User: What chemical problem does this site on DNA polymerase III subunit chi, from unclassified Gammaproteobacteria, pose for an 88-residue minibinder?

Target sequence: MILYSQINILDNLAIFYILNSTDDINRSICKIIKKYHEIGHRILVSSSNTKALDDINKLLWTFEQLSFIPHSTNKDFDPLTPVLLVETDYKNDSIIKKDYNVFMNLDDKAKTDYHNHEIIVEIVCVEEEQKKLARDKYLYYKKNKLNVVHENL

Starting binder: SAEELLLRLIAVSRYALGELGDDPDEDADPDSPEGQALFARAEEILDDPDEASLDEIKEAIEALVDRFVSPESPRGRLLRRQFLAAVR

Structure prediction before any mutation:
């Protein structure tokens, strides 16, 4: 007897954005943030590199020529803000993470608590070491049966 | 910090200019003499930021927010908080 448990066709999605060698990584991150923001998603951007977060924060203030993407950090968090920039080990992040359906992972390791987010966004740079880290993340998500796709910017 | 205020001045100025294409309130007309004066002041500060005091930058931000960012909607209230955070 086949009591088929329906496979949840809304499985978590992992999207790998592949950058060209001429792409500025911070501007590419802002373009991706804009893409998801424009369609109504809430984006959590996570990095263990505080300099990278600061650079992205500053760029988001002036990234748009005729509009503005509201954003905050863990230092000035506002729950209405659609874009949140946090350090990877930010306290109380389990509750905050559930409010953000897109998780942009700027760290070297895969997002192991991916269940909290509808979409995991990974960035693939051209450097060979970065490509090796991206392959490790890809394999992790495939092993855990996420829907895994890649897209060129 | 002065850097934070200057970034906010740029952001609110650009946001306000973008409202030109979004059917702005008549009171918030960016083409009015009052609107143009605010944009000219912002440009003056941004052309030579070392000549402006922190208070002058704060006043420019507040004036743009008061004229172009309505407190009447949740989005407007969020934007006001974001633009004014370093002012207070």
């Amino acid at each position: 007897m086949i009591l088929y448990s329906q496979i949840n066709i809304l499985d978590n999605l992992a999207i790998f954005y592949i950058l060209n060698s001429t792409d500025d990584i911070n501007r590419s991150i802002c373009k991706i943030i804009k893409k998801y923001h424009e369609i109504g998603h809430r984006i959590l951007v996570s990095s263990s590199n505080t300099k990278a977060l600061d650079d992205i924060n500053k760029l988001l203030w002036t990234f748009e020529q005729l509009s503005f993407i509201p954003h905050s950090t863990n230092k000035d968090f506002d729950p209405l803000t659609p874009v949140l920039l946090v350090e990877t080990d930010y306290k109380n992040d389990s509750i905050i993470k559930k409010d953000y359906n897109v998780f942009m992972n700027l760290d070297d390791k895969a997002k192991t608590d991916y269940h909290n987010h509808e979409i995991i966004v990974e960035i693939v740079c051209v450097e060979e070491e970065q490509k090796k880290l991206a392959r490790d993340k890809y394999l992790y998500y495939k092993k855990n049966k996420l829907n895994v796709v890649h897209e060129n910017l | 910090s002065a850097e934070e205020l200057l970034l906010r001045l740029i952001a609110v100025s650009r946001y306000a200019l973008g409202e030109l294409g979004d059917d702005p309130d008549e009171d918030a007309d960016p083409d009015s003499p009052e609107g143009q004066a605010l944009f000219a002041r912002a440009e003056e500060i941004l052309d030579d930021p070392d000549e402006a005091s922190l208070d002058e930058i704060k006043e420019a931000i507040e004036a743009l927010v008061d004229r172009f960012v309505s407190p009447e909607s949740p989005r407007g209230r969020l934007l006001r908080r974001q633009f004014l955070a370093a002012v207070r």

Model: The binder must cover aromatic and aliphatic side chains, including the target's Trp61, Phe68 and Pro70, while accommodating nearby charges and polar loop backbone. All structures and binding effects here are computed and would need experiments to confirm them.

User: The first design changes leucine 7 to methionine, leucine 78 to asparagine and glutamine 82 to methionine. Leu7 touches the target's Lys58 and Trp61, Leu78 its Pro70, Leu80 and Thr81, and Gln82 its Phe68, Pro70 and His71 backbone. Where does this land?

Model: Far below the start in predicted binding, with no reliable pose. Losing nonpolar packing and a hydrogen bond could both matter, but the edits cannot be separated.

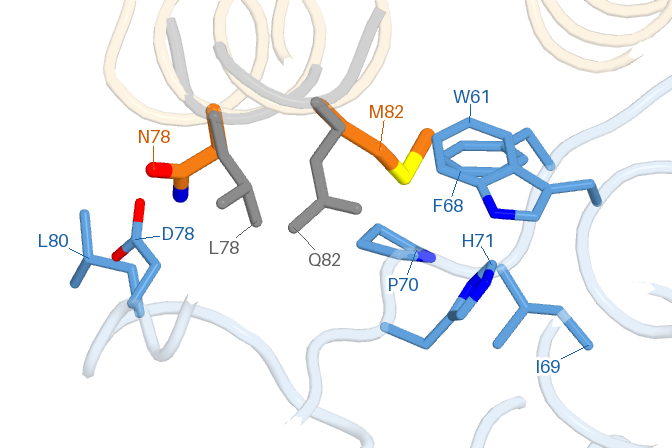
Glutamine 82 to methionine and leucine 78 to asparagine, overlaid on the earlier pose near the target's Phe68, Pro70 and His71; old side chains are gray, new ones orange, target residues blue. Each close-up shows one of several predicted models, with close polar atoms joined by dashes; the text follows the consensus of the predictions, so the two can differ.

User: Assess whether alanine 2 to serine, proline 24 to glycine and alanine 85 to arginine damage binding. None of these positions has a steady target contact.

Model: They don't; predicted binding improves, and this becomes the working design. Only Arg85, on helix 4, gains a partner, forming a salt bridge with the target's Asp76 that plausibly helps.

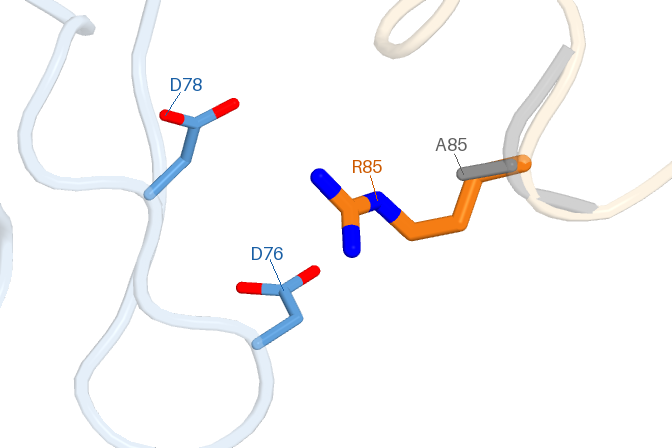
Alanine 85 to arginine, with the target's Asp76 and Asp78.

User: Does changing arginine 8 to histidine and glycine 35 to alanine outperform that? Arg8 rests against the target's Trp61; Gly35 has no lasting contact.

Model: Yes, in the predictions, so both are kept. His8 still meets Trp61, and the binder's Gln82 adds packing against Trp61 and a hydrogen bond to the target's His71. Ala35 may stabilize helix 2, but neither edit can be credited alone.

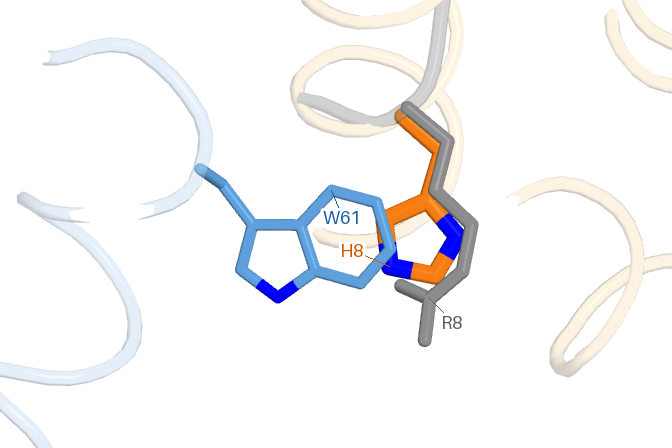
Arginine 8 to histidine, with the target's Trp61.

User: Ala11, on helix 1, sits against the target's Trp61 and Phe68. What happens to affinity with alanine 11 to methionine?

Model: Predicted affinity falls sharply, and no dependable pose emerges. There is probably too little room beside those rings for a long side chain.

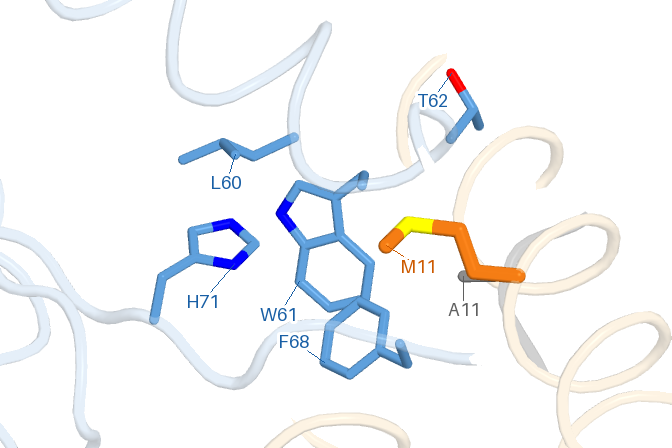
Alanine 11 to methionine, overlaid on the earlier pose near the target's Trp61 and Phe68.

User: Where do histidine 8 to valine, alanine 11 to valine and glutamine 82 to isoleucine land together? All three original residues touch the target's Trp61; Ala11 and Gln82 also meet Phe68, and Gln82 hydrogen-bonds to His71.

Model: Far below the working design, as modelled. All still reach Trp61, but Ile82 cannot make the His71 hydrogen bonds, and helix 1 loses contacts with the target's Thr62. Lost polar pairing or crowding at position 11 may be responsible.

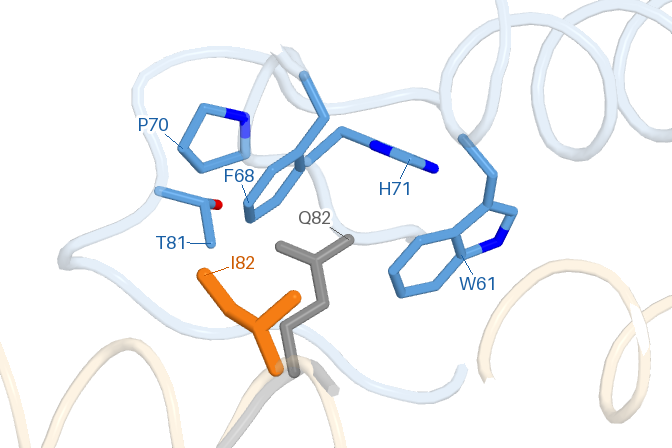
Glutamine 82 to isoleucine, with the target's Trp61, Pro70 and His71.

User: Assess whether leucine 20 to glycine harms binding. Leu20 has no steady target contact.

Model: It doesn't; computed binding improves, making this the working design. Gly20 has no partner either, but the binder's Glu19 now hydrogen-bonds to the target's Leu66 backbone and Ser67, and its Arg75 to the Phe68 backbone, while its Tyr15 leaves Phe68. Glycine may let the end of helix 1 settle against this loop.

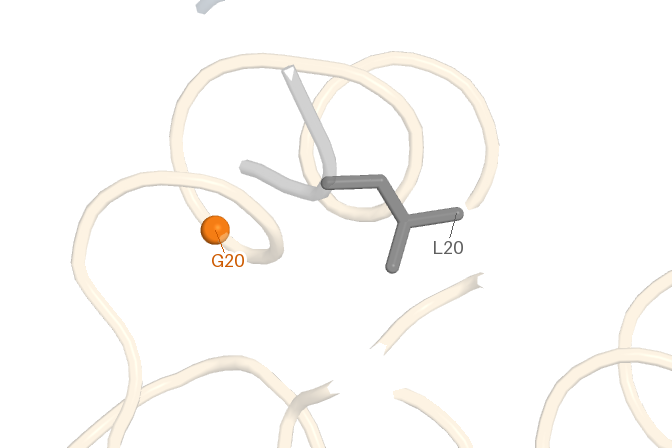
Leucine 20 to glycine, with the old binder overlaid on the new pose.

User: Does arginine 85 to alanine outperform the working design? Arg85 pairs with the target's Asp76.

Model: No, it is predicted to underperform, so arginine stays. Ala85 makes no steady contact, and this single edit supports the value of the salt bridge.

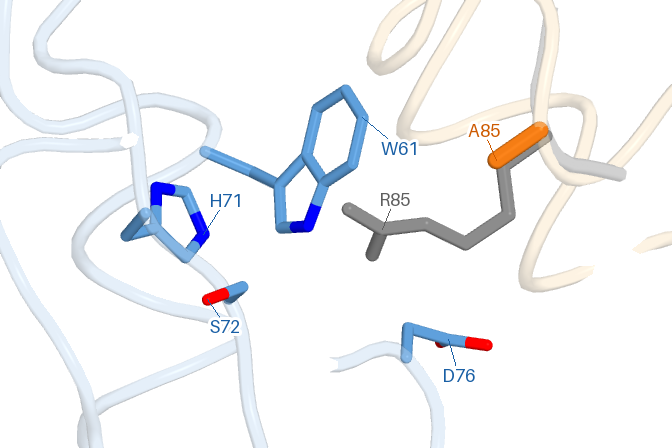
Arginine 85 to alanine, with the target's Ser72 and Asp76.

User: Arg14 hydrogen-bonds to the target's Thr62 backbone and lies against Gln65. What does arginine 14 to methionine do to affinity?

Model: Predicted affinity drops steeply. Met14 touches both residues without the hydrogen bond, and the binder's Gln82 loses its Trp61 packing and a bond to His71. A nonpolar chain here may unsettle the wider fit.

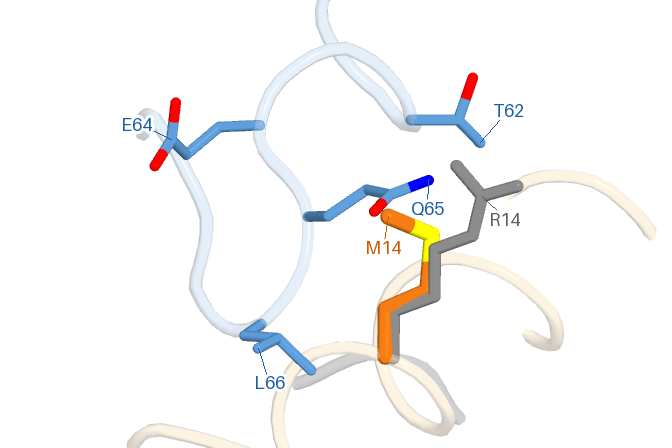
Arginine 14 to methionine, with the target's Thr62 and Gln65.

User: Where does arginine 14 to glycine land, removing that same side chain from the target's Thr62 and Gln65?

Model: On par in the predictions, and Arg14 stays. Gly14 only grazes the target's Gln65 and Leu66. The hydrogen bond thus seems dispensable, and its loss alone cannot explain the methionine result.

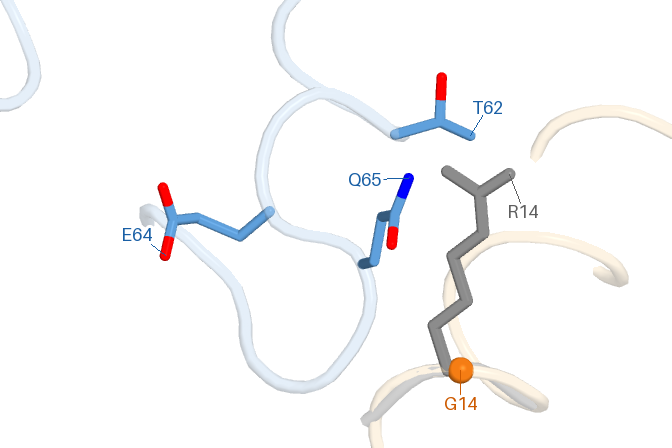
Arginine 14 to glycine, with the target's Thr62 and Gln65.

User: Assess whether arginine 14 to glutamine with arginine 81 to lysine damages binding. Arg14 has those same partners; Arg81 forms a salt bridge with the target's Asp78.

Model: It doesn't; predicted binding is stable, though the edits are not adopted. Gln14 hydrogen-bonds to the target's Thr62 and Glu64 backbone, and Lys81 keeps the bridge, so similar chemistry apparently suffices.

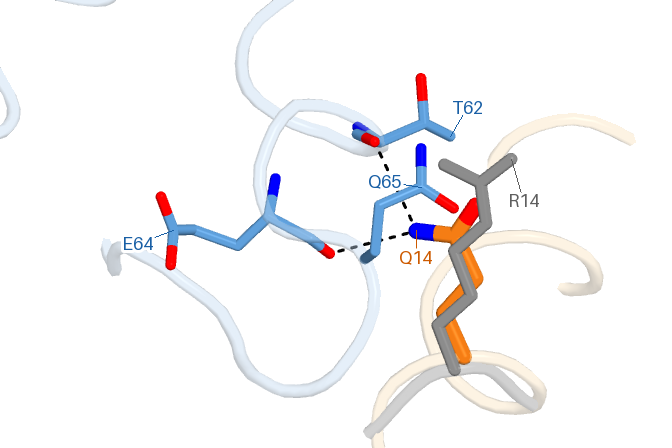
Arginine 14 to glutamine, with the target's Thr62, Glu64 and Gln65.

User: Do glutamate 3 to serine, leucine 79 to valine and glutamine 82 to arginine together beat the working design? Glu3 pairs with the target's Lys58, Leu79 touches Phe68 and Pro70, and Gln82 meets Trp61, Phe68 and His71.

Model: No, the prediction is far worse, without a credible pose. Removing a charge, shortening a hydrophobic side chain and replacing a neutral amide could each contribute.

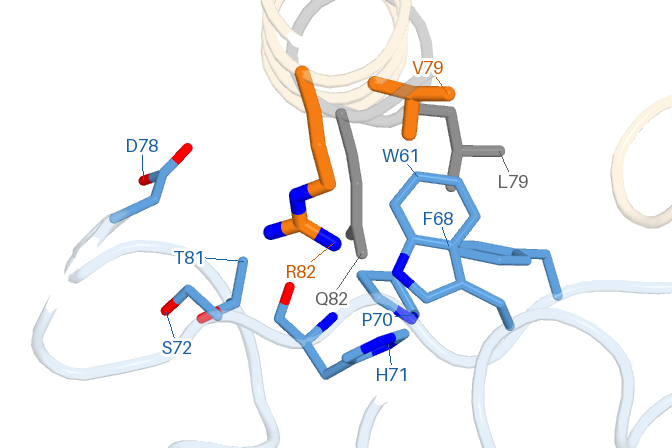
Glutamine 82 to arginine and leucine 79 to valine, overlaid on the earlier pose near the target's Phe68, Pro70 and His71.

User: What happens to affinity with leucine 79 to phenylalanine alone, where Leu79 meets the target's Phe68 and Pro70?

Model: Computed affinity falls sharply, and the binder's placement becomes uncertain. Phenylalanine is also hydrophobic, so this spot probably selects for shape.

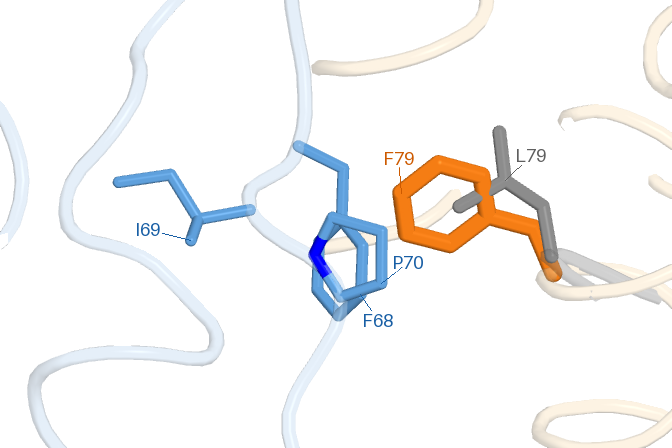
Leucine 79 to phenylalanine, overlaid on the earlier pose near the target's Phe68 and Pro70.

User: Where do glutamate 3 to tryptophan and leucine 7 to tyrosine land? Glu3 pairs with the target's Lys58, and Leu7 touches Lys58, Trp61 and Thr62.

Model: Far lower in predicted binding. The pose shifts, neither new ring finds a steady contact, and the binder's Ala11 leaves the target's Trp61 and Phe68. The added bulk may displace helix 1.

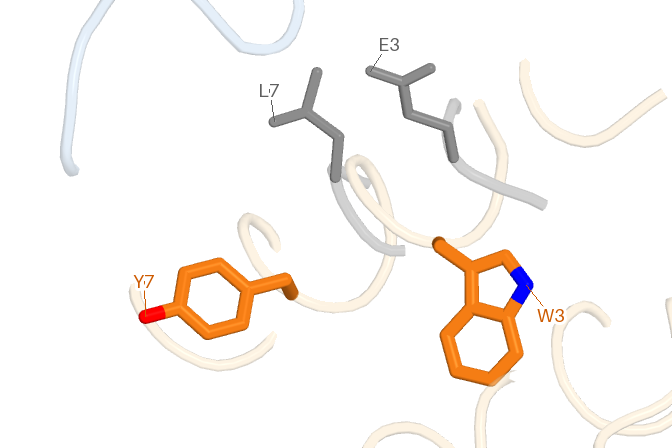
Leucine 7 to tyrosine and glutamate 3 to tryptophan, with the old binder overlaid on the new pose.

User: Assess whether leucine 78 to valine with leucine 79 to tyrosine hurts binding. Leu78 covers the target's Pro70, Leu80 and Thr81; Leu79 its Phe68 and Pro70.

Model: It does; modelled binding suffers greatly, with no trustworthy pose. Tyrosine may fit as poorly as phenylalanine, while the effect of the shorter valine remains unresolved.

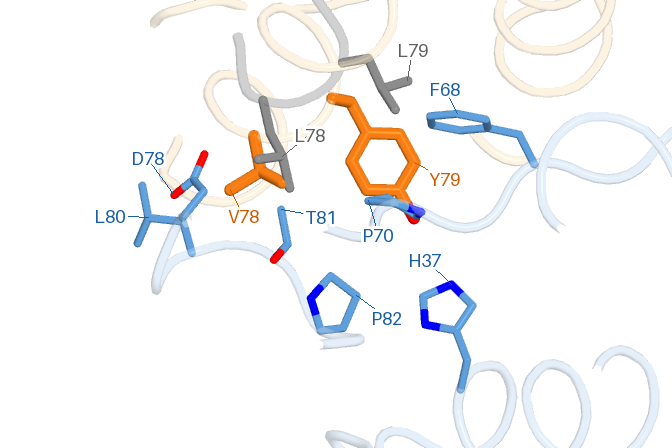
Leucine 78 to valine and leucine 79 to tyrosine, with the target's Phe68, Pro70 and Leu80.

User: Does glutamate 19 to proline outperform the working design? Glu19 hydrogen-bonds to the target's Ser67 and, backbone to backbone, to Leu66.

Model: No, it is predicted to do far worse, and no convincing pose appears. Proline lacks both a backbone NH and a polar side chain, and probably distorts the helix end.

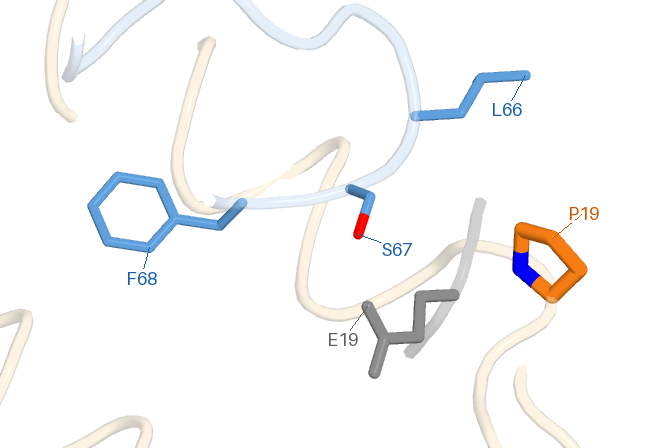
Glutamate 19 to proline, overlaid on the earlier pose near the target's Leu66 and Ser67.

User: What happens to affinity with arginine 14 to histidine and glycine 18 to isoleucine? Arg14 meets the target's Thr62 and Gln65; Gly18 just brushes Leu66.

Model: Predicted affinity falls steeply. His14 retains only Gln65, Ile18 skims Gln65 and Leu66, and the binder's Leu7 and Ala11 lose aromatic contacts. Either new side chain might nudge helix 1 out of place.

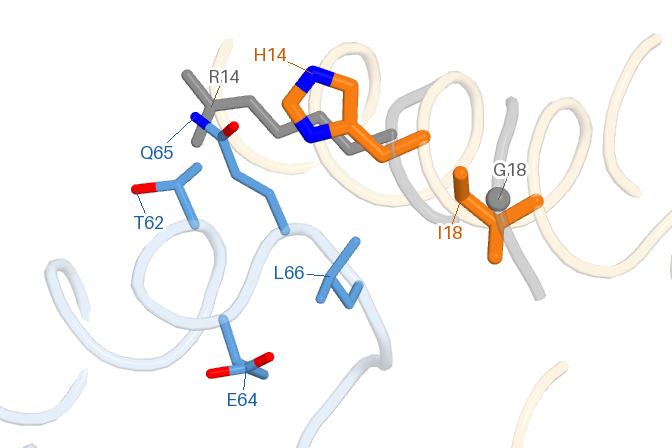
Arginine 14 to histidine and glycine 18 to isoleucine, with the target's Thr62, Gln65 and Leu66.

User: Where does leucine 79 to arginine land, replacing the residue against the target's Phe68 and Pro70?

Model: Far below the working design in the predictions, with no well-defined pose. A long, charged side chain likely suits this nonpolar spot poorly, again suggesting a need for leucine's shape and chemistry.

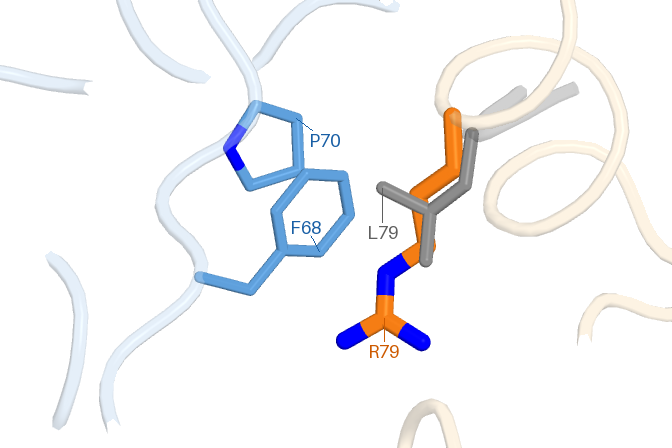
Leucine 79 to arginine, overlaid on the earlier pose near the target's Phe68 and Pro70.

User: Which design is best overall, and what does this target want?

Model: The best carries Ser2, His8, Gly20, Gly24, Ala35 and Arg85. It is predicted to bind far better than the start, with a confidently modelled interface.

Final binder: SSEELLLHLIAVSRYALGEGGDDGDEDADPDSPEAQALFARAEEILDDPDEASLDEIKEAIEALVDRFVSPESPRGRLLRRQFLRAVR

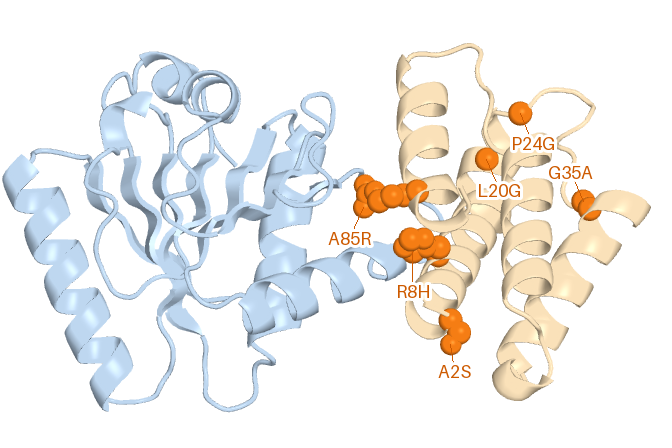
The final complex, with the target pale blue, the binder pale orange and side chains that differ from the start as orange spheres.

The predictions favor closely fitted hydrophobic side chains over the target's Trp61, Phe68 and Pro70, supplied by the binder's Leu7, Ala11, Leu78, Leu79 and Phe83. The clearest preferences are for a small residue at 11 and leucine at 79; evidence for 7 and 78 comes only from combined edits, and 83 is untested.

Around that core, they favor the binder's Gln82 hydrogen-bonding to the target's His71, and Glu19, followed by Gly20, meeting its Leu66 and Ser67. Complementary charges line the rim: binder Arg85 with target Asp76, arginine or lysine at 81 with Asp78, and Glu3 with Lys58, though only the first is tested alone. Binder position 14 tolerates arginine, glutamine or glycine. The predictions disfavor methionine at 11 or 14, rings or arginine at 79, proline at 19, and large aromatics at 3 and 7 together.